# Editing an antibody Fv against a fimbrial protein

The target was a fimbrial protein from Enterobacteriaceae.

Target sequence: MKKSILASVIALGMVSGLAQAAGNEVQFVGSVVATTCDLEASGTGSDAGLVKNIIELGQTKINTPGKEVTFAFKPVNNAQNQQNQQNCEQLAGSNSKVVLTWNSNAFDGQNGLGAISGAASDAFVTVQALNADTNNNVVMLTSGDSQEFAAAKLASDGLQYKAQLVGKTQPGDFQTASKFTVHYK

Starting Fv, numbered sequentially along each chain: VH: QVQLVQSGAEVKKPGASVKLSCKASGYGLDKAMAHWVRQAPGQSLEWLGWIRPGSDRAQYSQKFQDRVTITRDTSARTSYMELSSLRSGDTAVYFCARGKLVPGSNYFEYWGKGTLVTVSS VL: DIQMTQSPDSLAVSLGERATINCKSSQSLFFGYNGADFLAWYQQKPGQPPKVLIYWASNRASGVPDRFSASGSGTDFTLTISSLQAADVAVYYCHQGLSSLATFGQGTKVEIK

Backbone model:
């Protein structure tokens, strides 16, 4: 089983790798896996399937947490990529782990994902995993935060999360975003 | 060791600009929002603005918004504060400050030692 | 802007006696998501940066002696030094972190009587 070398190297590179740099060395790290599974995020309930990778949080008032919105990462399923469904089913039947890593310039280190645009400049979004094996039910604060899941979840409820818009002192529109990357090990 | 290391003292004439630096050292401190706060001799603390750790998104005190610019160099783990159109009332110690990386940490756990800026004819 | 007003402006207290500093904000500092009042207290000695003593109105920061305590909610907050020591001679500031536009009180100078 392959380790999440990129996640380990990134963490060590931020702390130990930078402090331990050996002269004229460039390291090239990566992984080779038996198969991969492409994932997409979608909301639940009435918002499910409207636009993939967009989570609608609704409205909230000043100084008020909004409704919690659940969403899940599930295998991409379209006619042009039927091999992806088979790959995801193969991974779900294995002892593999799925590591989802989040990166965004909007992480503020203190609340979660701050505004990228909109007048609600001090509002924020909290995001946390609901069915992870690691860092479950922990609001992400910094870019590079990750959660690990059993691959079996790809064949069931998906990789589940909740998000919540929290209003602070400034009213107005709010938009934020994060990239995600997927590793299998 | 977690610390904020600020640039050295500056002497400027009225009308000039000054650009101060603050380097974050220690695990994760560079991932917190960078704040700038000044204190004129014998006066209270005066907040100037903040910048997000990973972007150019910043917000400034209304009093200073026309003259202050806060920037960052993420690879250098450094925040910069530039104050333009200096006047004698800008003579102060300028601090950088950051919170802890914990939920709801809207208070300043870490402070630089401050940089004295003197504005005189 | 949320205005922060401290009282008194200065305070002279005998060694070993209680010192009490009040802070009032122009609006409530309570943030329902965190369930806390976003009020902090700082100590500043001459030639030094401020040092946080109290966060969330009543929580003592790491390494702060037990003689420092704080209370209050909404708009009215109090910092107490239960037995003043020579090392406690400083200016004390309250600070609101509710608004992204942070503001400080004017400061209270504590001296030995």
């Amino acid at each position: 089983m392959k380790k999440s070398i990129l996640a380990s190297v990134i963490a060590l590179g931020m702390v130990s790798g930078l402090a331990q740099a050996a002269g004229n060395e460039v390291q090239f790290v990566g992984s080779v896996v038996a198969t991969t599974c492409d994932l997409e995020a979608s909301g639940t309930g009435s918002d499910a399937g409207l636009v993939k990778n967009i989570i609608e949080l609704g409205q909230t008032k000043i100084n008020t947490p909004g409704k919690e919105v659940t969403f899940a990462f599930k295998p991409v399923n379209n006619a042009q990529n039927q091999q992806n469904q088979q790959n995801c089913e193969q991974l779900a039947g294995s002892n593999s782990k799925v590591v989802l890593t989040w990166n965004s310039n909007a992480f503020d280190g203190q609340n979660g994902l701050g505004a990228i645009s909109g007048a609600a400049s001090d509002a924020f979004v909290t995001v946390q995993a609901l069915n992870a094996d690691t860092n479950n039910n922990v609001v992400m604060l910094t870019s590079g935060d990750s959660q690990e899941f059993a691959a079996a979840k790809l064949a069931s409820d998906g990789l589940q999360y909740k998000a919540q818009l929290v209003g602070k002192t400034q009213p107005g529109d709010f938009q934020t975003a994060s990239k995600f990357t997927v590793h299998y090990k | 060791q977690v610390q904020l290391v600020q640039s050295g003292a500056e002497v400027k004439k009225p009308g000039a600009s000054v650009k101060l630096s603050c380097k974050a050292s220690g695990y994760g401190l560079d991932k917190a929002m960078a704040h700038w706060v000044r204190q004129a001799p014998g006066q209270s603390l005066e907040w100037l603005g903040w910048i997000r750790p990973g972007s150019d998104r910043a917000q400034y005190s209304q009093k200073f918004q026309d003259r202050v610019t806060i920037t960052r160099d993420t690879s250098a783990r450094t925040s910069y504060m530039e104050l333009s159109s200096l006047r004698s009332g800008d003579t102060a110690v300028y601090f950088c400050a950051r919170g802890k990386l914990v939920p709801g940490s809207n208070y300043f756990e870490y402070w630089g030692k401050g940089t004295l800026v003197t504005v005189s004819s | 802007d949320i205005q922060m007003t401290q009282s008194p402006d200065s305070l002279a207290v005998s060694l070993g006696e209680r010192a009490t500093i009040n802070c009032k904000s122009s609006q409530s500092l309570f943030f329902g998501y965190n369930g806390a009042d976003f009020l902090a207290w700082y100590q500043q000695k001459p030639g030094q940066p401020p040092k946080v003593l109290i966060y969330w109105a009543s929580n003592r920061a790491s390494g702060v002696p037990d003689r420092f305590s704080a209370s209050g909610s909404g708009t009215d907050f109090t910092l107490t030094i239960s037995s003043l020591q020579a090392a406690d001679v400083a200016v004390y500031y309250c600070h609101q972190g509710l608004s992204s536009l942070a503001t400080f009180g004017q400061g209270t100078k504590v001296e030995i009587k």

All structures were modelled, and every effect on binding is a prediction drawn from them rather than a measurement.

## Step 1: VH Pro103 to His, VL Leu101 to Ala

VH Pro103, in CDR-H3, packed against target Leu141, while VL Leu101, in CDR-L3, made no stable contact. With both replaced, the modelled interface improved, and this variant became the template. His103 hydrogen-bonded to the target backbone at Gln110 and Asn111 and packed against Asn111, Phe124, Val139 and Leu141; Ala101 stayed unengaged. A ring able to both pack and hydrogen-bond probably suited this mixed surface, although histidine was not tested alone.

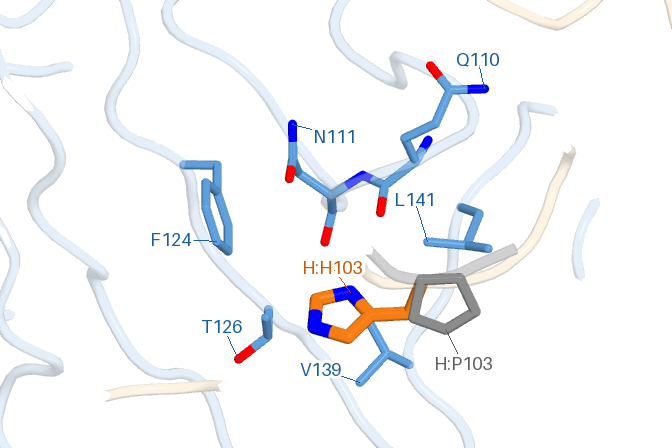
VH Pro103 to His near target Gln110, Asn111, Phe124, Val139 and Leu141, with the old side chain gray, the new one orange and target residues blue. Each close-up shows one of several predicted models, with close polar atoms joined by dashes; only those that persist from model to model count as bonds in the text.

## Step 2: VH Arg57 to Lys, VH Gly99 to Pro

Arg57, in CDR-H2, hydrogen-bonded to the backbone of target Ala115 and Ile116; Gly99, in CDR-H3, only grazed target Gln110. The ranking was essentially unchanged, and the template was kept. Pro99 packed against Gln110, but Lys57, lacking arginine's branched donor group, lost the hydrogen bonds. Gains and losses may have cancelled.

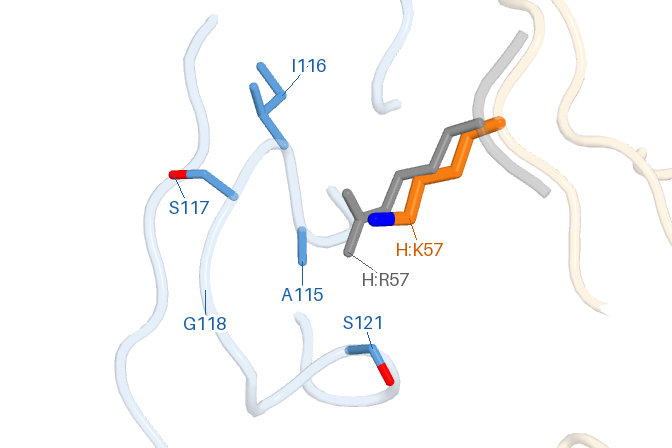
VH Arg57 to Lys beside target Ala115 and Ile116.

## Step 3: VL Phe31 to Ile, VL Ser99 to Leu

Phe31, in CDR-L1, lay against target Asn63, Phe124, Val166 and Lys168, and Ser99, in CDR-L3, brushed target Thr169. This pair ranked far lower and was discarded. No reliable pose emerged. Isoleucine may have failed to replace the flat ring, or leucine may have crowded the interface.

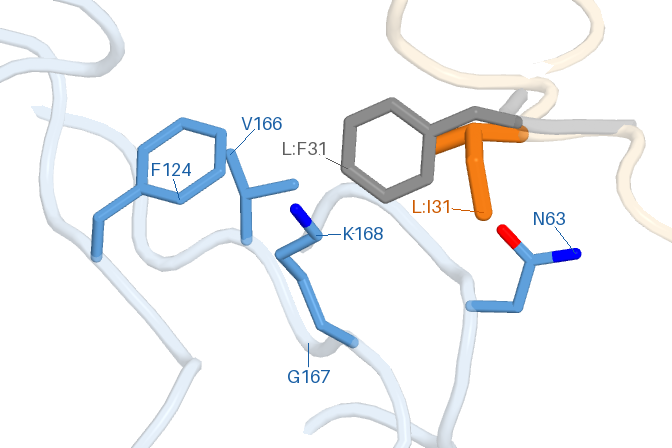
VL Phe31 to Ile, overlaid on the earlier pose, near target Asn63, Phe124, Val166 and Lys168.

## Step 4: VH Lys100 to Ser, VH Leu101 to Thr

In CDR-H3, the Lys100 backbone hydrogen-bonded to target Gln110, and Leu101 packed against target Gly109 and Thr142. The modelled interface deteriorated sharply, so neither edit was kept. The variant could not be placed with confidence; shorter side chains may have removed packing or support for the loop.

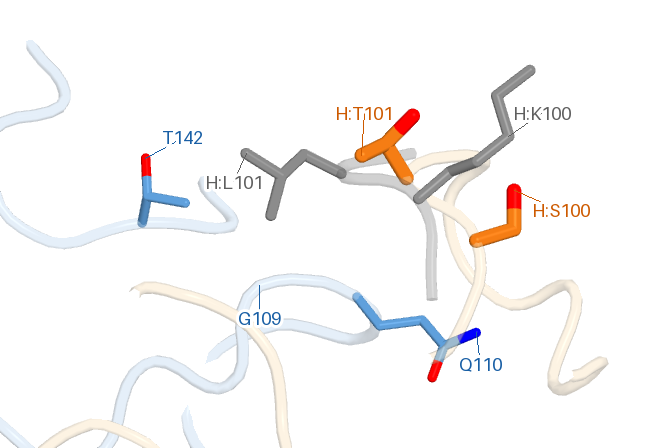
VH Lys100 to Ser and Leu101 to Thr near target Gly109, Gln110 and Thr142.

## Step 5: VH Ala32 to Val, VH Gly99 to Pro

Ala32, in CDR-H1, had marginal contact with target Asp108 and Gln110, as Gly99 did with Gln110. The variant ranked higher and replaced the template. Val32 packed against target Gly109 and Pro99 against Gln110, plausibly filling space along this loop. Proline's different result from step 2 could reflect adding valine, keeping Arg57, or both.

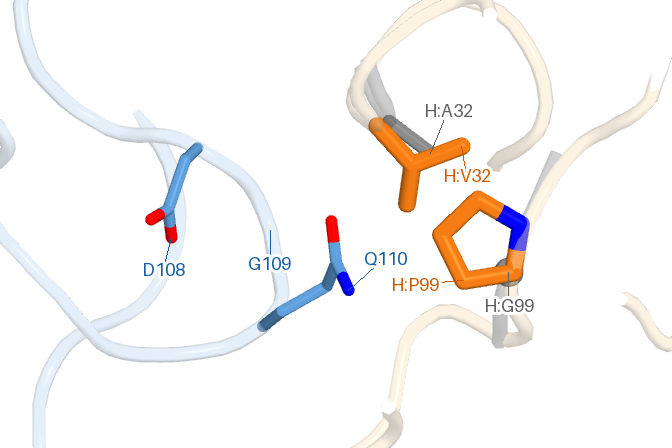
VH Ala32 to Val and Gly99 to Pro beside target Asp108, Gly109 and Gln110.

## Step 6: VH Gly104 to Leu

Gly104, in CDR-H3, shared a backbone-to-backbone hydrogen bond with target Gln110. Leucine improved the modelled interface and was carried forward. It kept that bond without adding steady contacts, while VL Gly32 gained a backbone hydrogen bond to target Asn63 and some CDR-L1 packing was lost. The contacts did not clearly explain the gain; reduced loop flexibility was one possibility.

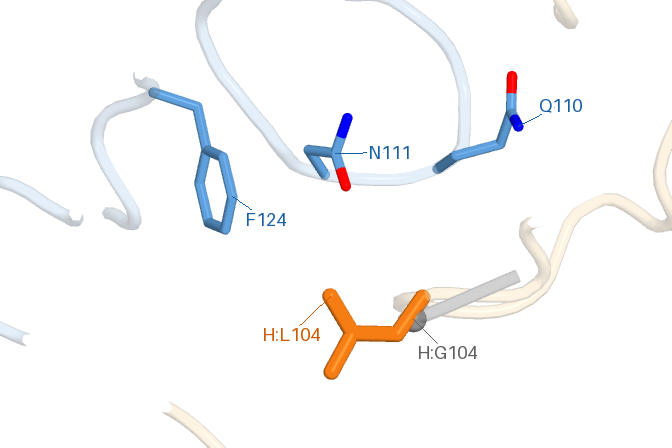
VH Gly104 to Leu near target Gln110, Asn111 and Phe124.

## Step 7: VL Phe31 to Tyr, VL Leu98 to Asp

Phe31 packed against target Phe124, Val166 and Lys168, and the backbone of Leu98, in CDR-L3, hydrogen-bonded to Lys168. Together the edits ranked far below the template and were dropped. The model gave no dependable pose. Burying a hydroxyl or a new charge may have been costly, despite the nearby target lysine.

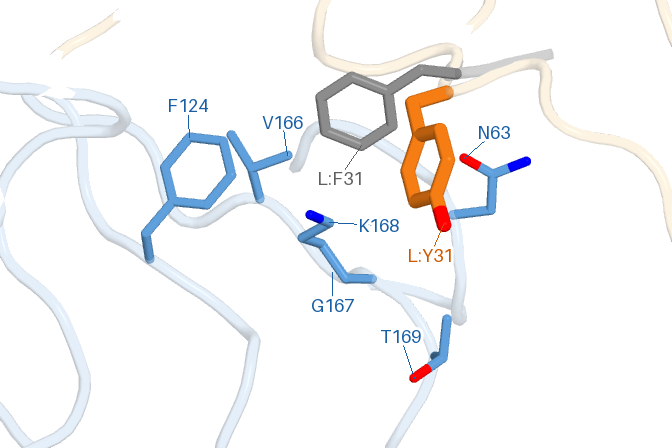
VL Phe31 to Tyr, overlaid on the earlier pose, near target Phe124, Val166 and Lys168.

## Step 8: VH Gly54 to Tyr, VH Val102 to Ser

Gly54, in CDR-H2, scarcely reached target Asn105, and Val102, in CDR-H3, skimmed target Gly109, Gln110 and Leu141. The modelled interface improved, and both edits entered the template. Tyr54 packed against target Asn105, Phe107, Thr142 and Ser143 and hydrogen-bonded to the Ser143 backbone; Ser102 remained peripheral. The ring and hydroxyl likely exploited unused surface, though the edits were not separated.

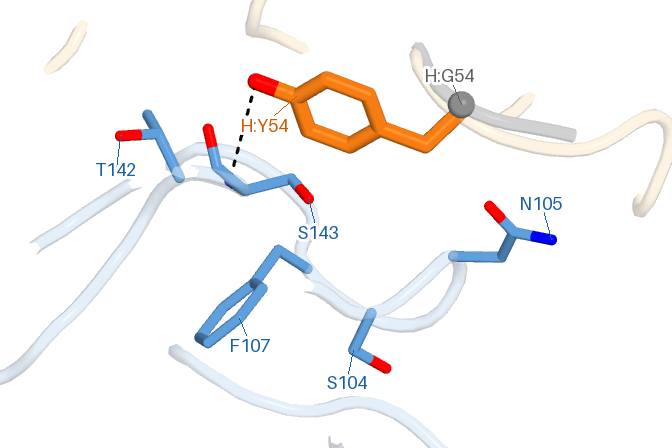
VH Gly54 to Tyr among target Asn105, Phe107, Thr142 and Ser143.

## Step 9: VH Pro99 to Leu, VL Gly97 to Arg

VH Pro99 rested on target Gln110, while VL Gly97, in CDR-L3, grazed target Lys168. The result ranked lower and was set aside. Leu99 still packed against Gln110, and Arg97 made only slight contact, but VH Tyr54 lost its packing on target Thr142. Altered loop shape or a positive charge near Lys168 could have been responsible.

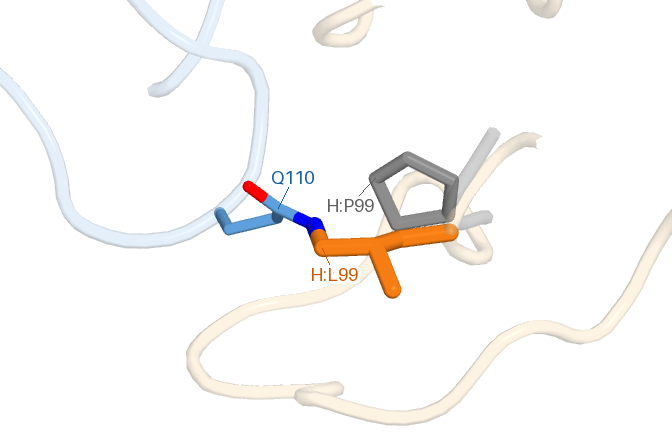
VH Pro99 to Leu beside target Gln110.

## Step 10: VL Gly35 to Lys

Gly35, in CDR-L1, had no persistent target contact. Lysine left the ranking about level and was not adopted. It too stayed clear of the target, which probably explained the lack of effect.

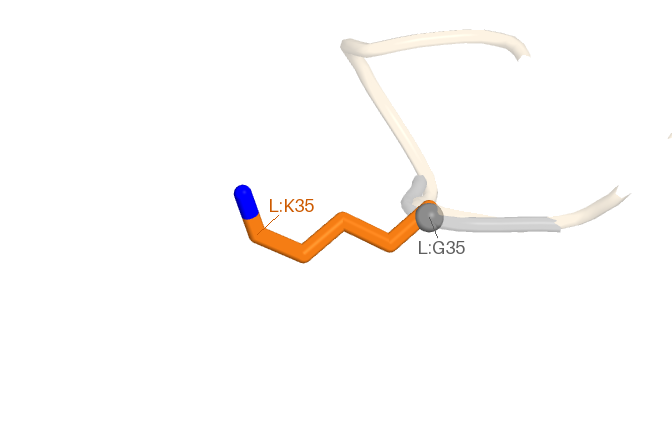
VL Gly35 to Lys, with no target residue close enough to be drawn.

## Step 11: VH Ser105 to Ala, VL Leu98 to Phe

VH Ser105, in CDR-H3, lightly touched target Gln110; VL Leu98 bonded through its backbone to target Lys168. The modelled interface held steady, and the template stood. Ala105 remained marginal, while Phe98 kept the bond and added packing against target Asn63 and Thr169. These polar neighbours perhaps offered a phenyl ring little reward.

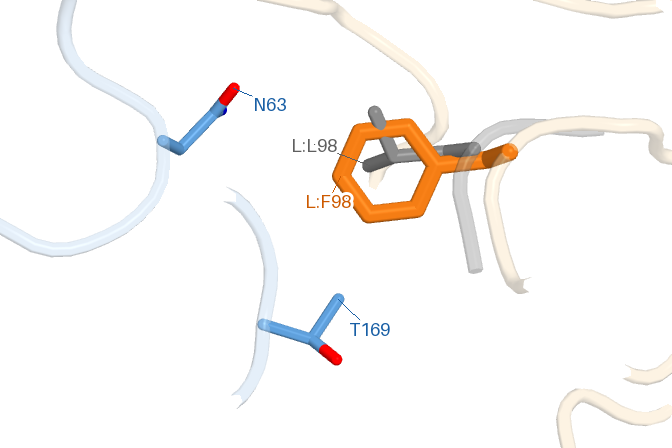
VL Leu98 to Phe beside target Asn63 and Thr169.

## Step 12: VH Ser55 to Asp, VH Leu101 to Val

Ser55, in CDR-H2, packed against target Asn105, and Leu101 against target Gly109 and Thr142. These edits were rejected because the modelled interface deteriorated. Asp55 kept its contact, but Val101 hardly reached its partners. As in step 4, a shorter residue at VH 101 accompanied a decline, suggesting that reach mattered, although the added charge may have contributed.

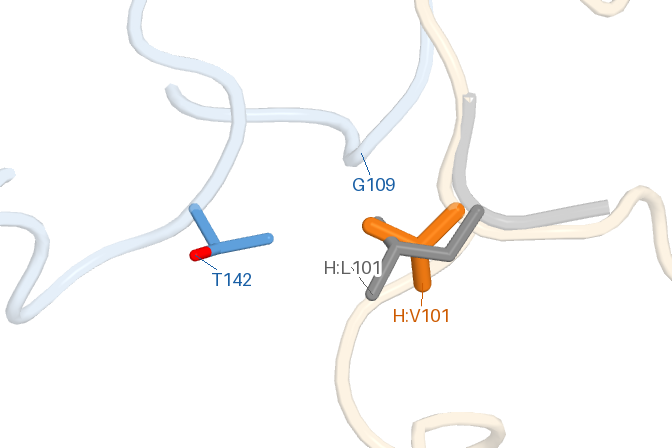
VH Leu101 to Val near target Gly109 and Thr142.

## Step 13: VH Pro53 to Ser, VL Gly32 to Asn

VH Pro53, in CDR-H2, lay against target Asp108, and the backbone of VL Gly32, in CDR-L1, hydrogen-bonded to target Asn63. The variant ranked much lower and was not retained. Asn32 engaged Asn63 more extensively, but Ser53 barely met Asp108, and VH Lys31, Val32 and Met33 lost their packing on target Thr142, Gly109 and Asp108, respectively. Removing proline may have unsettled the adjacent loops.

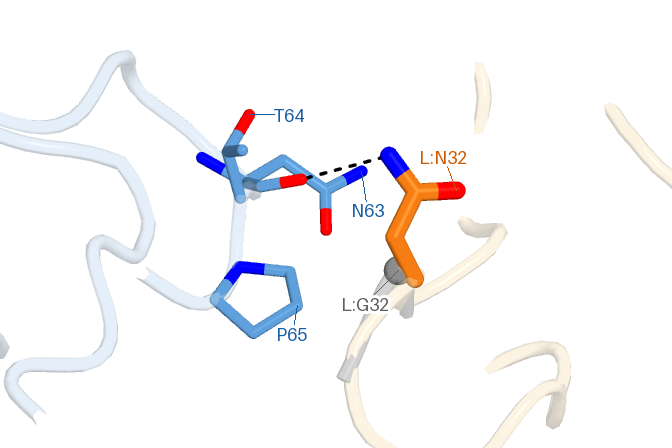
VL Gly32 to Asn near target Asn63, Thr64 and Pro65.

## Step 14: VH Tyr54 to Ala, VH Ser105 to Gly

Tyr54 spanned target Asn105, Phe107, Thr142 and Ser143, whereas Ser105 only brushed target Gln110. With these edits the design ranked lower, leaving the template unchanged. Ala54 retained only the Asn105 contact, and Gly105 stayed marginal. Loss of tyrosine's packing and hydrogen bond was the likely cause, though glycine may also have loosened CDR-H3.

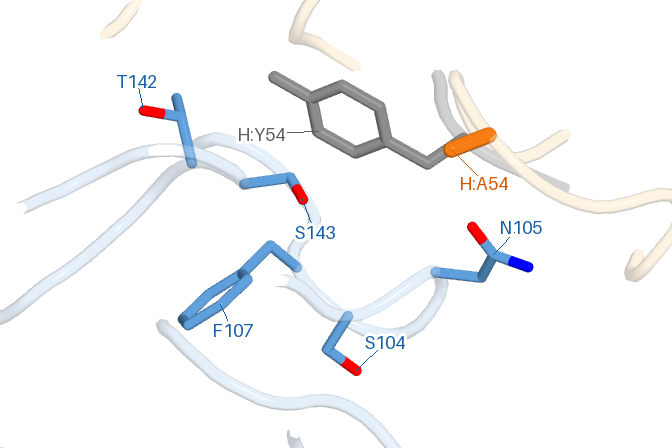
VH Tyr54 to Ala near target Asn105, Phe107, Thr142 and Ser143.

## Final design and target preferences

The step 8 template was the best overall, ranking far higher than the start with a confidently predicted interface. It carried VH Val32, Tyr54, Pro99, Ser102, His103 and Leu104, plus VL Ala101.

Final sequences: VH: QVQLVQSGAEVKKPGASVKLSCKASGYGLDKVMAHWVRQAPGQSLEWLGWIRPYSDRAQYSQKFQDRVTITRDTSARTSYMELSSLRSGDTAVYFCARPKLSHLSNYFEYWGKGTLVTVSS VL: DIQMTQSPDSLAVSLGERATINCKSSQSLFFGYNGADFLAWYQQKPGQPPKVLIYWASNRASGVPDRFSASGSGTDFTLTISSLQAADVAVYYCHQGLSSAATFGQGTKVEIK

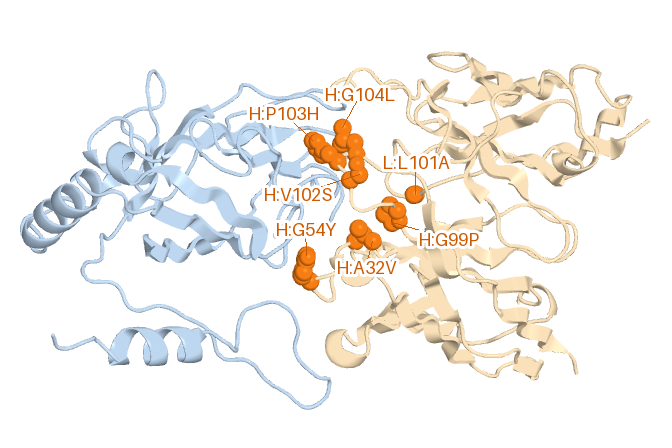
The final complex, with the target pale blue, the binder pale orange and side chains that differ from the start as orange spheres.

The predictions favored close packing along target Asp108 to Gln110 by VH Val32, Met33, Pro53, Pro99 and a full-length Leu101. They also favored polar rings that both packed and bonded to the target backbone: VH Tyr54 at Ser143 and VH His103 at Asn111. VH Arg52 and Arg57 supplied donors to the backbone of target Ala115 and Ile116, and VH 104 favored leucine over glycine. VL Phe31 provided a nonpolar ring against target Phe124, Val166 and Lys168, flanked by VL backbone bonds to Asn63 and Lys168.

The predictions argued against replacing VL Phe31 or VH Pro53, shortening VH Tyr54 or Leu101, and adding charge at VL 97 or 98, although each of these cautions rested on paired edits.